Target: host attachment protein from Cellvibrio, possibly a single domain of it: MSNQQTVKQEVGVWIDHKEAFVLFNSDDKADVQSSNDKHIRYSEHATEGASPSEDQRERRHANRLNQYYDEVIPHLKDATAILIFGPGEAKGEFKKRLEIKGFANRIVGCETVDNLTSNQMVAKVKTYFA

Starting nanobody, numbered sequentially along the chain: QVQLVESGGGLVQAGGSLRLSCAASGLTFRRYAMGWFRQAPGKEREFVAAITVLGNTEYADSVKGRFTISRDNSKNTQYLQMNSLKPEDTAVYYCAAEDYGFEFTESEIDYWGQGTQVTVSS

Backbone model:
């Protein structure tokens, strides 16, 4: 029986509240970034207007973070296994956002790491999926 | 070298229960989505249940609410608890494993067990 087979694409996402790295696992020997890897930065704009209430500030901050996470997610559209890692709370927040977007079954880990260089991020992804 | 070995099949009356086990060896179990397919005589093999590496579960509509899949990574074993069995559940049940599987379709399965017979009498 002939069926269309899914092309496996293992991906790591290093993420904090300032930036995200999308790291596509490959069989290449070197622990260096691929040309397909993506770097997304949180963009902060000065807000107009008054000092809103604490509740209003929290909602605006959450909305801006969700916009940032939503800029990362399109790069994962063809991923079949996703490792999320990072030093702080962003990895858990991003995991929840990714689940809402329908990727829950593709998430394979969510791990706390110290700050890593880009080469260390690539090595983490290669080792995890080895 | 990879082996998936099913157990727990047998004959049971309608309304009864069985628990299937599948013990895995020769693979890094935590990396695999695990699941079950079944094949009745004269029919194509069909999906029954799957559990992802993080524990998300999926079930065929025909078994929802009656079957529960689980896994124990410390024992390299998955389980299928089958309750409220019907004659229509009679089939050979196959353990299946897919490396980091997320949709768990038959064409994507990397390893299959040999199967265990479940027979539900009326």
């Amino acid at each position: 029986m002939s069926n269309q087979q899914t092309v496996k694409q293992e991906v790591g996402v290093w993420i904090d509240h300032k930036e995200a790295f999308v790291l596509f696992n490959s069989d290449d020997k070197a622990d260096v970034q691929s040309s397909n890897d993506k770097h997304i930065r949180y963009s902060e704009h000065a807000t107009e207007g008054a000092s809103p209430s604490e509740d209003q500030r929290e909602r605006r901050h959450a909305n801006r973070l969700n916009q940032y996470y939503d800029e990362v997610i399109p790069h994962l559209k063809d991923a079949t296994a996703i490792l999320i890692f990072g030093p702080g709370e962003a990895k858990g927040e991003f995991k929840k956002r990714l689940e809402i977007k329908g990727f829950a079954n593709r998430i394979v880990g969510c791990e706390t790491v110290d700050n890593l260089t880009s080469n260390q991020m690539v090595a983490k992804v290669k080792t995890y999926f080895a | 070298q990879v082996q998936l070995v099913e157990s727990g099949g047998g004959l049971v009356q309608a309304g009864g229960s069985l628990r299937l086990s599948c013990a895995a060896s020769g693979l890094t179990f935590r990396r695999y989505a695990m699941g079950w397919f079944r094949q009745a005589p004269g029919k194509e093999r069909e999906f029954v249940a799957a559990i992802t590496v993080l524990g998300n579960t999926e079930y065929a509509d025909s078994v929802k609410g009656r079957f529960t899949i689980s896994r124990d990574n410390s024992k390299n074993t998955q389980y299928l608890q089958m309750n409220s069995l019907k004659p229509e559940d009679t089939a050979v049940y196959y353990c299946a494993a897919e490396d980091y599987g997320f949709e768990f379709t038959e064409s994507e399965i990397d390893y299959w067990g040999q199967g265990t017979q479940v027979t539900v009498s009326s």

All structures and binding effects here were computed, not measured, and they may be mistaken.

## Mutant 1: F102D

With F102D in place, the binder was predicted to fall far short of the reference, the best design so far, which was then the starting nanobody. Phe102, in the binder's CDR3, had rested against the target's Thr80, Asn105 and Arg106. The mutant gave no reliable complex, suggesting that a short carboxylate could not replace the broad ring, even with an arginine nearby.

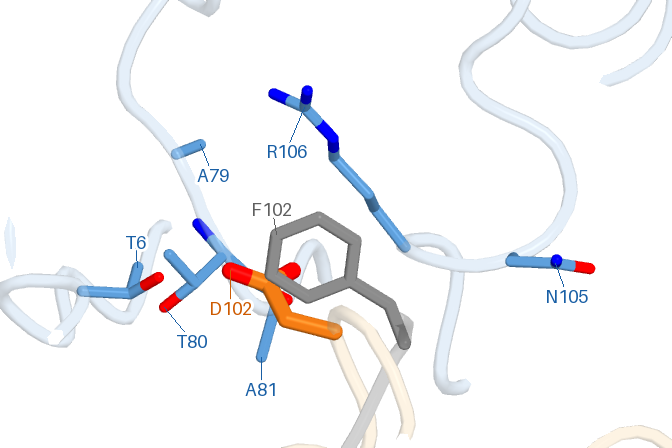
F102D overlaid on the reference pose near Thr80, Asn105 and Arg106, with the old side chain gray, the new one orange and target residues blue. Each close-up shows one of several predicted models, with close polar atoms joined by dashes; only those that persist from model to model count as bonds in the text.

## Mutant 2: Y100W

On this prediction, Y100W made binding much weaker. Tyr100, also in CDR3, had sat on a hydrophobic patch formed by the target's Ala81, Val108 and Phe129. Tryptophan is aromatic too, but the mutant could not be placed with confidence, so its larger ring may not have fitted.

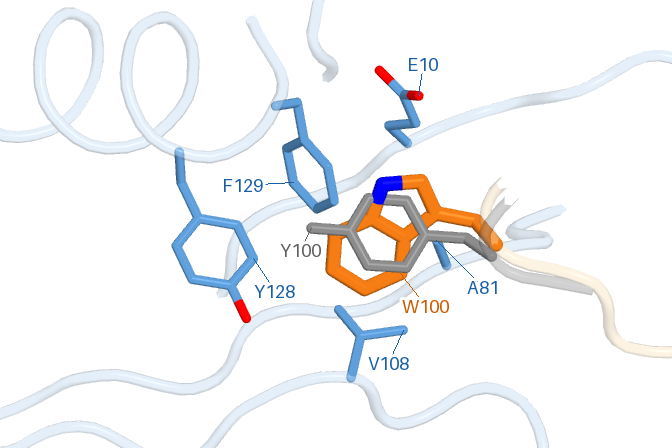
Y100W overlaid on the reference pose, with target Ala81, Val108 and Phe129.

## Mutant 3: Y100S

According to the prediction, the Y100S mutant bound far worse than the reference. No dependable binding mode emerged. Serine kept a hydroxyl but gave up the ring, presumably leaving the target's Ala81, Val108 and Phe129 uncovered.

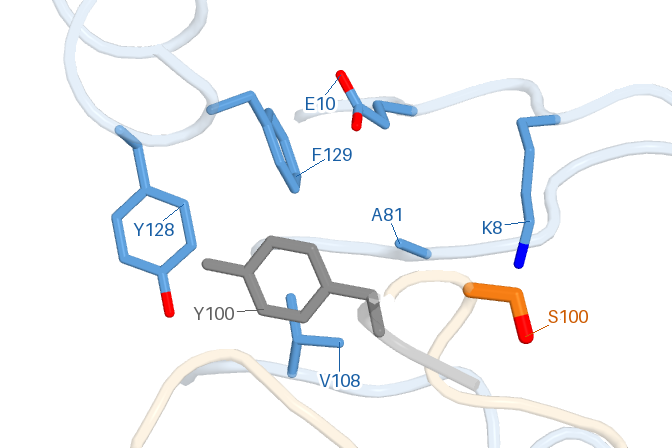
Y100S superposed on the reference pose beside target Ala81, Val108 and Phe129.

## Mutant 4: R31K

With R31K, the modelled binder underperformed the reference by a wide margin. Arg31, in CDR1, had hydrogen bonded to the backbone of Phe129 and Ala130 at the target's C-terminal end. Lysine preserved the charge, yet its complex was uncertain. The reach and multiple donors of the guanidinium group probably mattered.

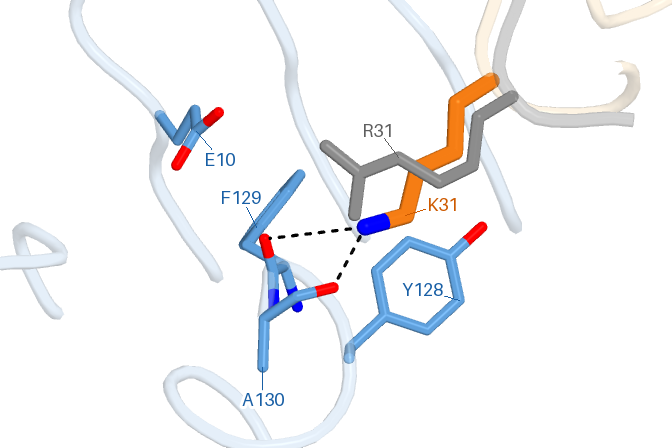
R31K with target Glu10, Phe129 and Ala130.

## Mutant 5: R31H

R31H was computed to weaken binding greatly, again without a trustworthy pose. Histidine can donate hydrogen bonds, but it is shorter than arginine and mostly neutral, and it likely could not reach the target's C-terminal backbone in the same way.

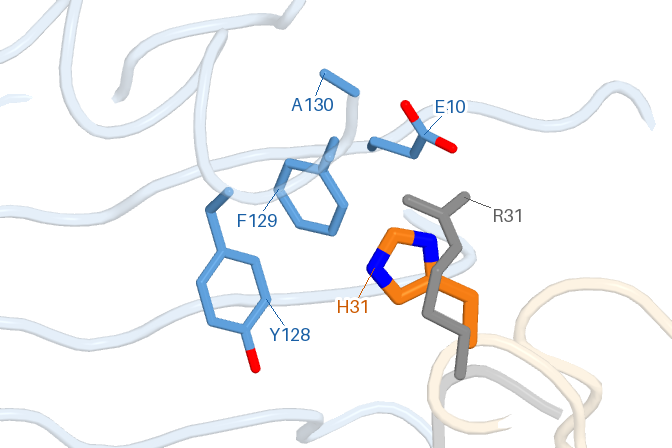
R31H near target Tyr128, Phe129 and Ala130.

## Mutant 6: Y100E

The Y100E mutant was predicted to bind much less well than the reference, and its placement was unresolved. A carboxylate would be a poor partner for the target's nonpolar Ala81, Val108 and Phe129. Together, the substitutions here suggested a site selective for both ring size and chemistry.

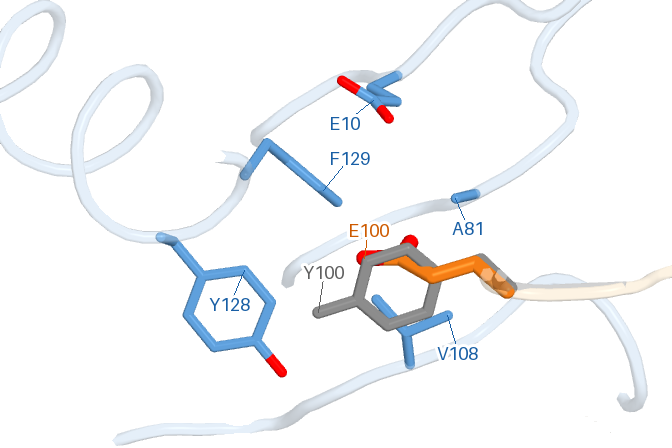
Y100E laid onto the reference pose, with target Glu10, Ala81, Val108 and Phe129.

## Mutant 7: V53L

Carrying V53L, the binder appeared far inferior to the reference in the prediction. Val53, in CDR2, had leaned on the target's Val108. Leucine is also hydrophobic, but longer and branched farther from the backbone. With no convincing complex to inspect, a tight steric fit remained only a plausible explanation.

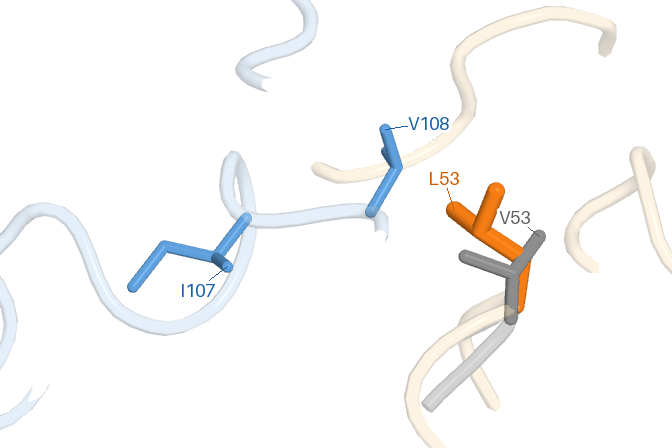
V53L overlaid on the reference pose next to target Ile107 and Val108.

## Mutant 8: L54M

On this prediction, L54M made binding stronger. Leu54, in CDR2, had touched the target's Ile107 and Val108. Methionine kept Val108 and exchanged Ile107 for Gly109, at the start of a strand. Its flexible, unbranched chain may have lain more comfortably over the surface that glycine leaves open. This mutant became the reference.

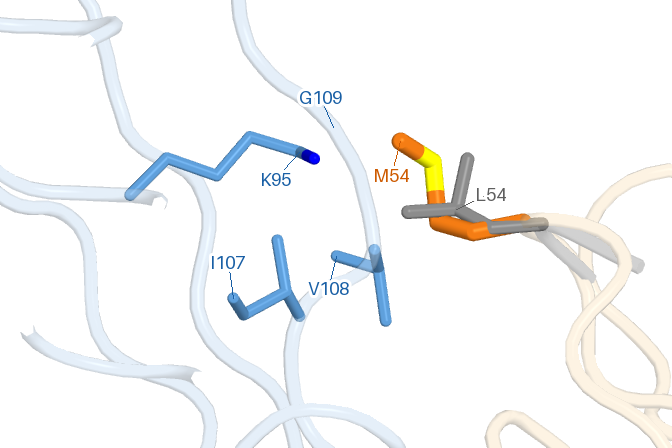
L54M with target Ile107, Val108 and Gly109.

## Mutant 9: F102L

According to the prediction, the F102L mutant bound far worse than the new reference. There, the binder's Phe102 lay against the target's Thr80, Asn105 and Arg106, and its backbone hydrogen bonded to Asn105. Leucine yielded no credible arrangement, implying that hydrophobicity without a flat ring was insufficient.

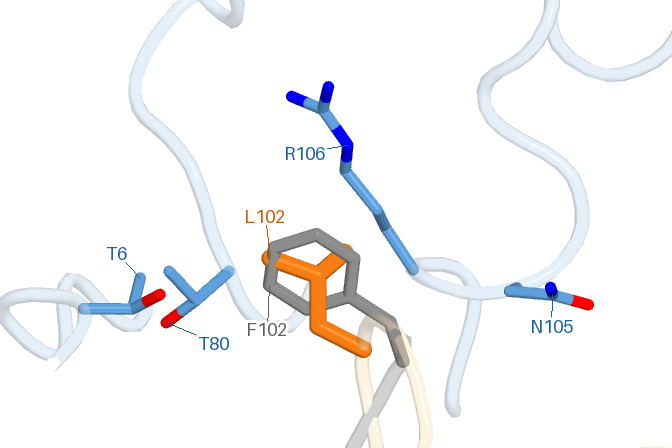
F102L among target Thr80, Asn105 and Arg106.

## Mutant 10: V53L

With V53L added alongside Met54, the binder was predicted to trail the reference badly. Valine's contact with the target's Val108 again gave way to an ill-defined complex. Changing the neighbouring residue had apparently made leucine no easier to accommodate.

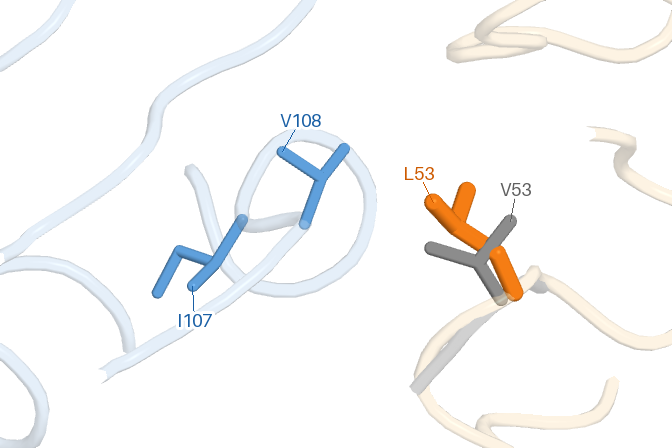
V53L superposed on the reference pose, with target Ile107 and Val108.

## Mutant 11: F102K

F102K was expected to make binding much weaker, and the mutant found no well-defined position on the target. Lysine lacked the ring that had covered the target's Thr80, Asn105 and Arg106, and its positive charge may also have been unwelcome beside that arginine.

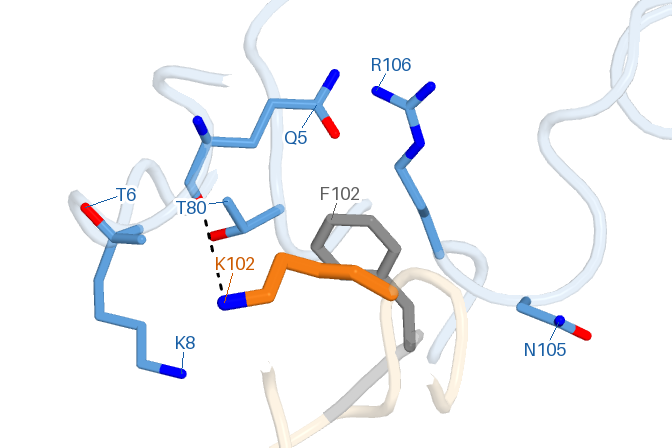
F102K with target Lys8, Thr80, Asn105 and Arg106.

## Mutant 12: S107V

The S107V mutant bound better than the reference, according to the prediction. The binder's Ser107, in CDR3, had only grazed Ser2 and Gln5 in the target's N-terminal segment. Valine nestled against Asn3 and Gln4, and its backbone formed a hydrogen bond to Gln5. The added nonpolar surface, and perhaps valine's preference for an extended backbone, may have helped hold this segment. The new reference carried L54M and S107V.

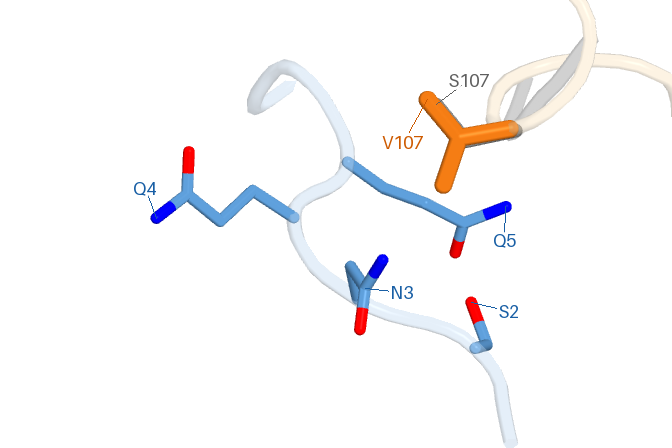
S107V beside target Ser2, Asn3, Gln4 and Gln5.

## Mutant 13: E108N

With E108N in place, the binder was predicted to outbind the reference. Its Glu108, in CDR3, had contacted the target's Gln5 and Thr6, with hydrogen bonds to Thr6 that included its backbone. Asparagine retained all of this, and the binder's Phe102 now reached Thr6 as well. A shorter, neutral side chain may have allowed closer approach at less cost in desolvation. E108N joined the reference.

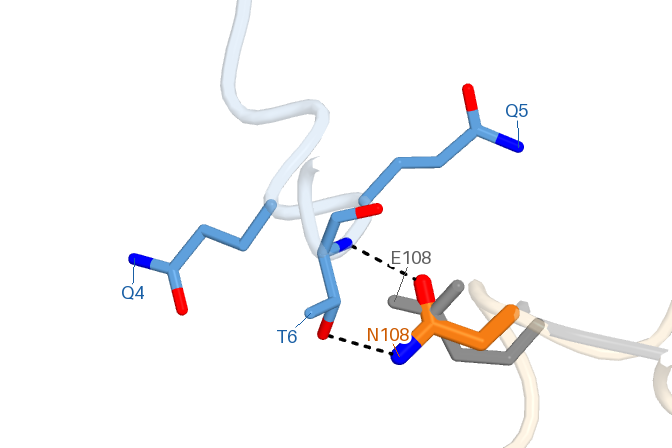
E108N with target Gln4, Gln5 and Thr6.

## Mutant 14: D99S

On this prediction, D99S made binding weaker. Asp99, in CDR3, had hydrogen bonded through its backbone to the target's Lys8 while sitting near the like charge of the target's Glu10. Serine kept that bond and removed the apparent repulsion, but the binder's Arg31 lost its hydrogen bond to the backbone of the target's Phe129. The aspartate may have helped position Arg31.

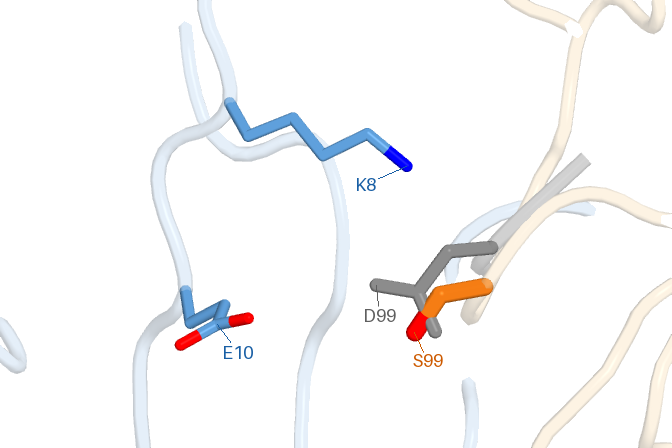
D99S near target Lys8 and Glu10.

## Mutant 15: N108L

According to the prediction, the N108L mutant bound far worse than the reference. Leucine still touched the target's Thr6, but lost asparagine's hydrogen bonds to it and the contact with Gln5. The binder's Phe102 also left Thr6, and its Val107 lost both the Gln4 contact and the backbone bond to Gln5. A polar side chain here seemed to anchor the surrounding contacts.

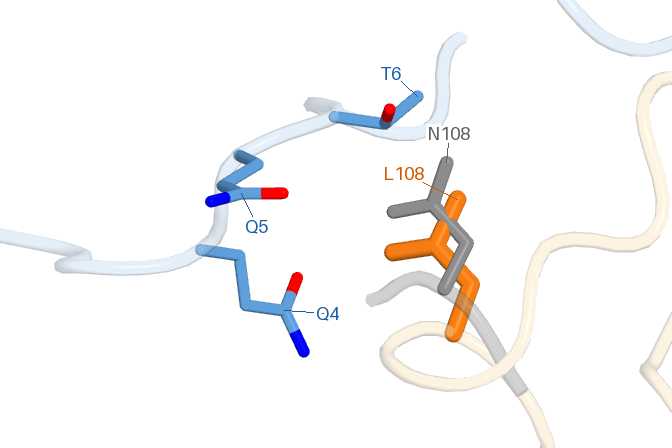
N108L with target Gln4, Gln5 and Thr6.

## Mutant 16: F102Y

With F102Y in place, the binder roughly matched the reference in predicted binding. Tyrosine kept the contacts with the target's Thr80, Asn105 and Arg106 and the backbone bond to Asn105, though not the contact with Thr6. Its hydroxyl added no hydrogen bond to the target, so the ring was probably what counted. The reference retained phenylalanine.

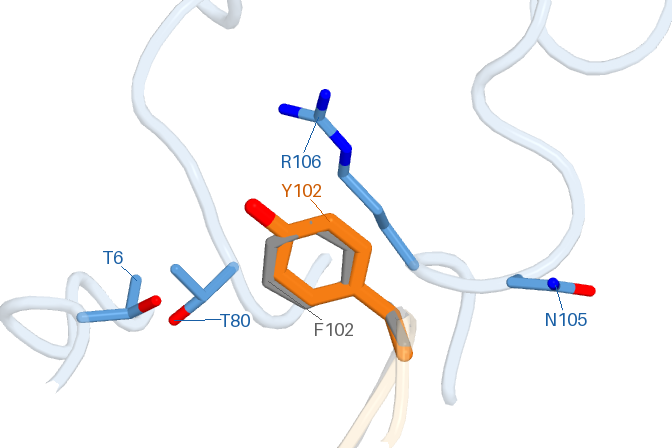
F102Y among target Thr6, Thr80, Asn105 and Arg106.

## The final design

The best design was mutant 13, which combined L54M, S107V and E108N. Its interface was modelled with confidence, and it was predicted to bind far better than the starting nanobody.

Final sequence: QVQLVESGGGLVQAGGSLRLSCAASGLTFRRYAMGWFRQAPGKEREFVAAITVMGNTEYADSVKGRFTISRDNSKNTQYLQMNSLKPEDTAVYYCAAEDYGFEFTEVNIDYWGQGTQVTVSS

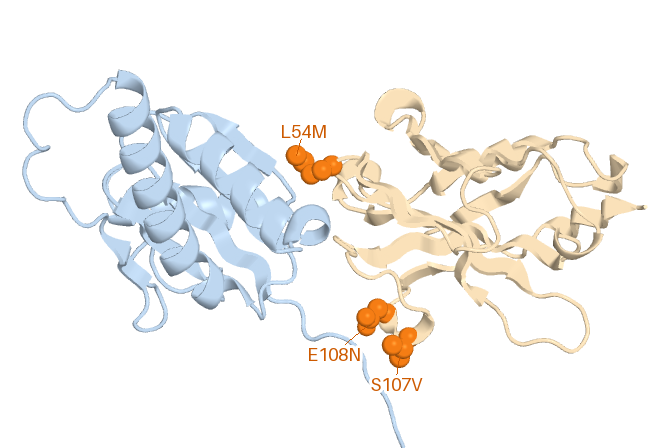
The whole final complex, with the target pale blue, the binder pale orange and the side chains that differ from the start as orange spheres.

## What the target wanted

The predictions favored aromatic rings at two CDR3 positions: tyrosine at 100, over the target's Ala81, Val108 and Phe129, and phenylalanine or tyrosine at 102, against its Thr80, Asn105 and Arg106. In CDR1 they favored Arg31, which in the final model bonded to the backbone of the target's Phe129 and formed a salt bridge with its Glu10. In CDR2, compact Val53 and flexible Met54 suited the surface around the target's Val108. Along the target's N-terminal segment, the preferred binder residues were a small hydrophobic Val107 and a neutral, hydrogen-bonding Asn108.

The binder's Glu98 paired with the target's Lys8, and its Thr52 and Glu58 engaged the target's Asn105, but these positions were never varied.

The predictions argued against non-aromatic residues at binder positions 100 and 102, tryptophan at 100, lysine or histidine at 31, and leucine at 53 or 108. They also favored keeping Asp99 over serine, despite the like charge nearby.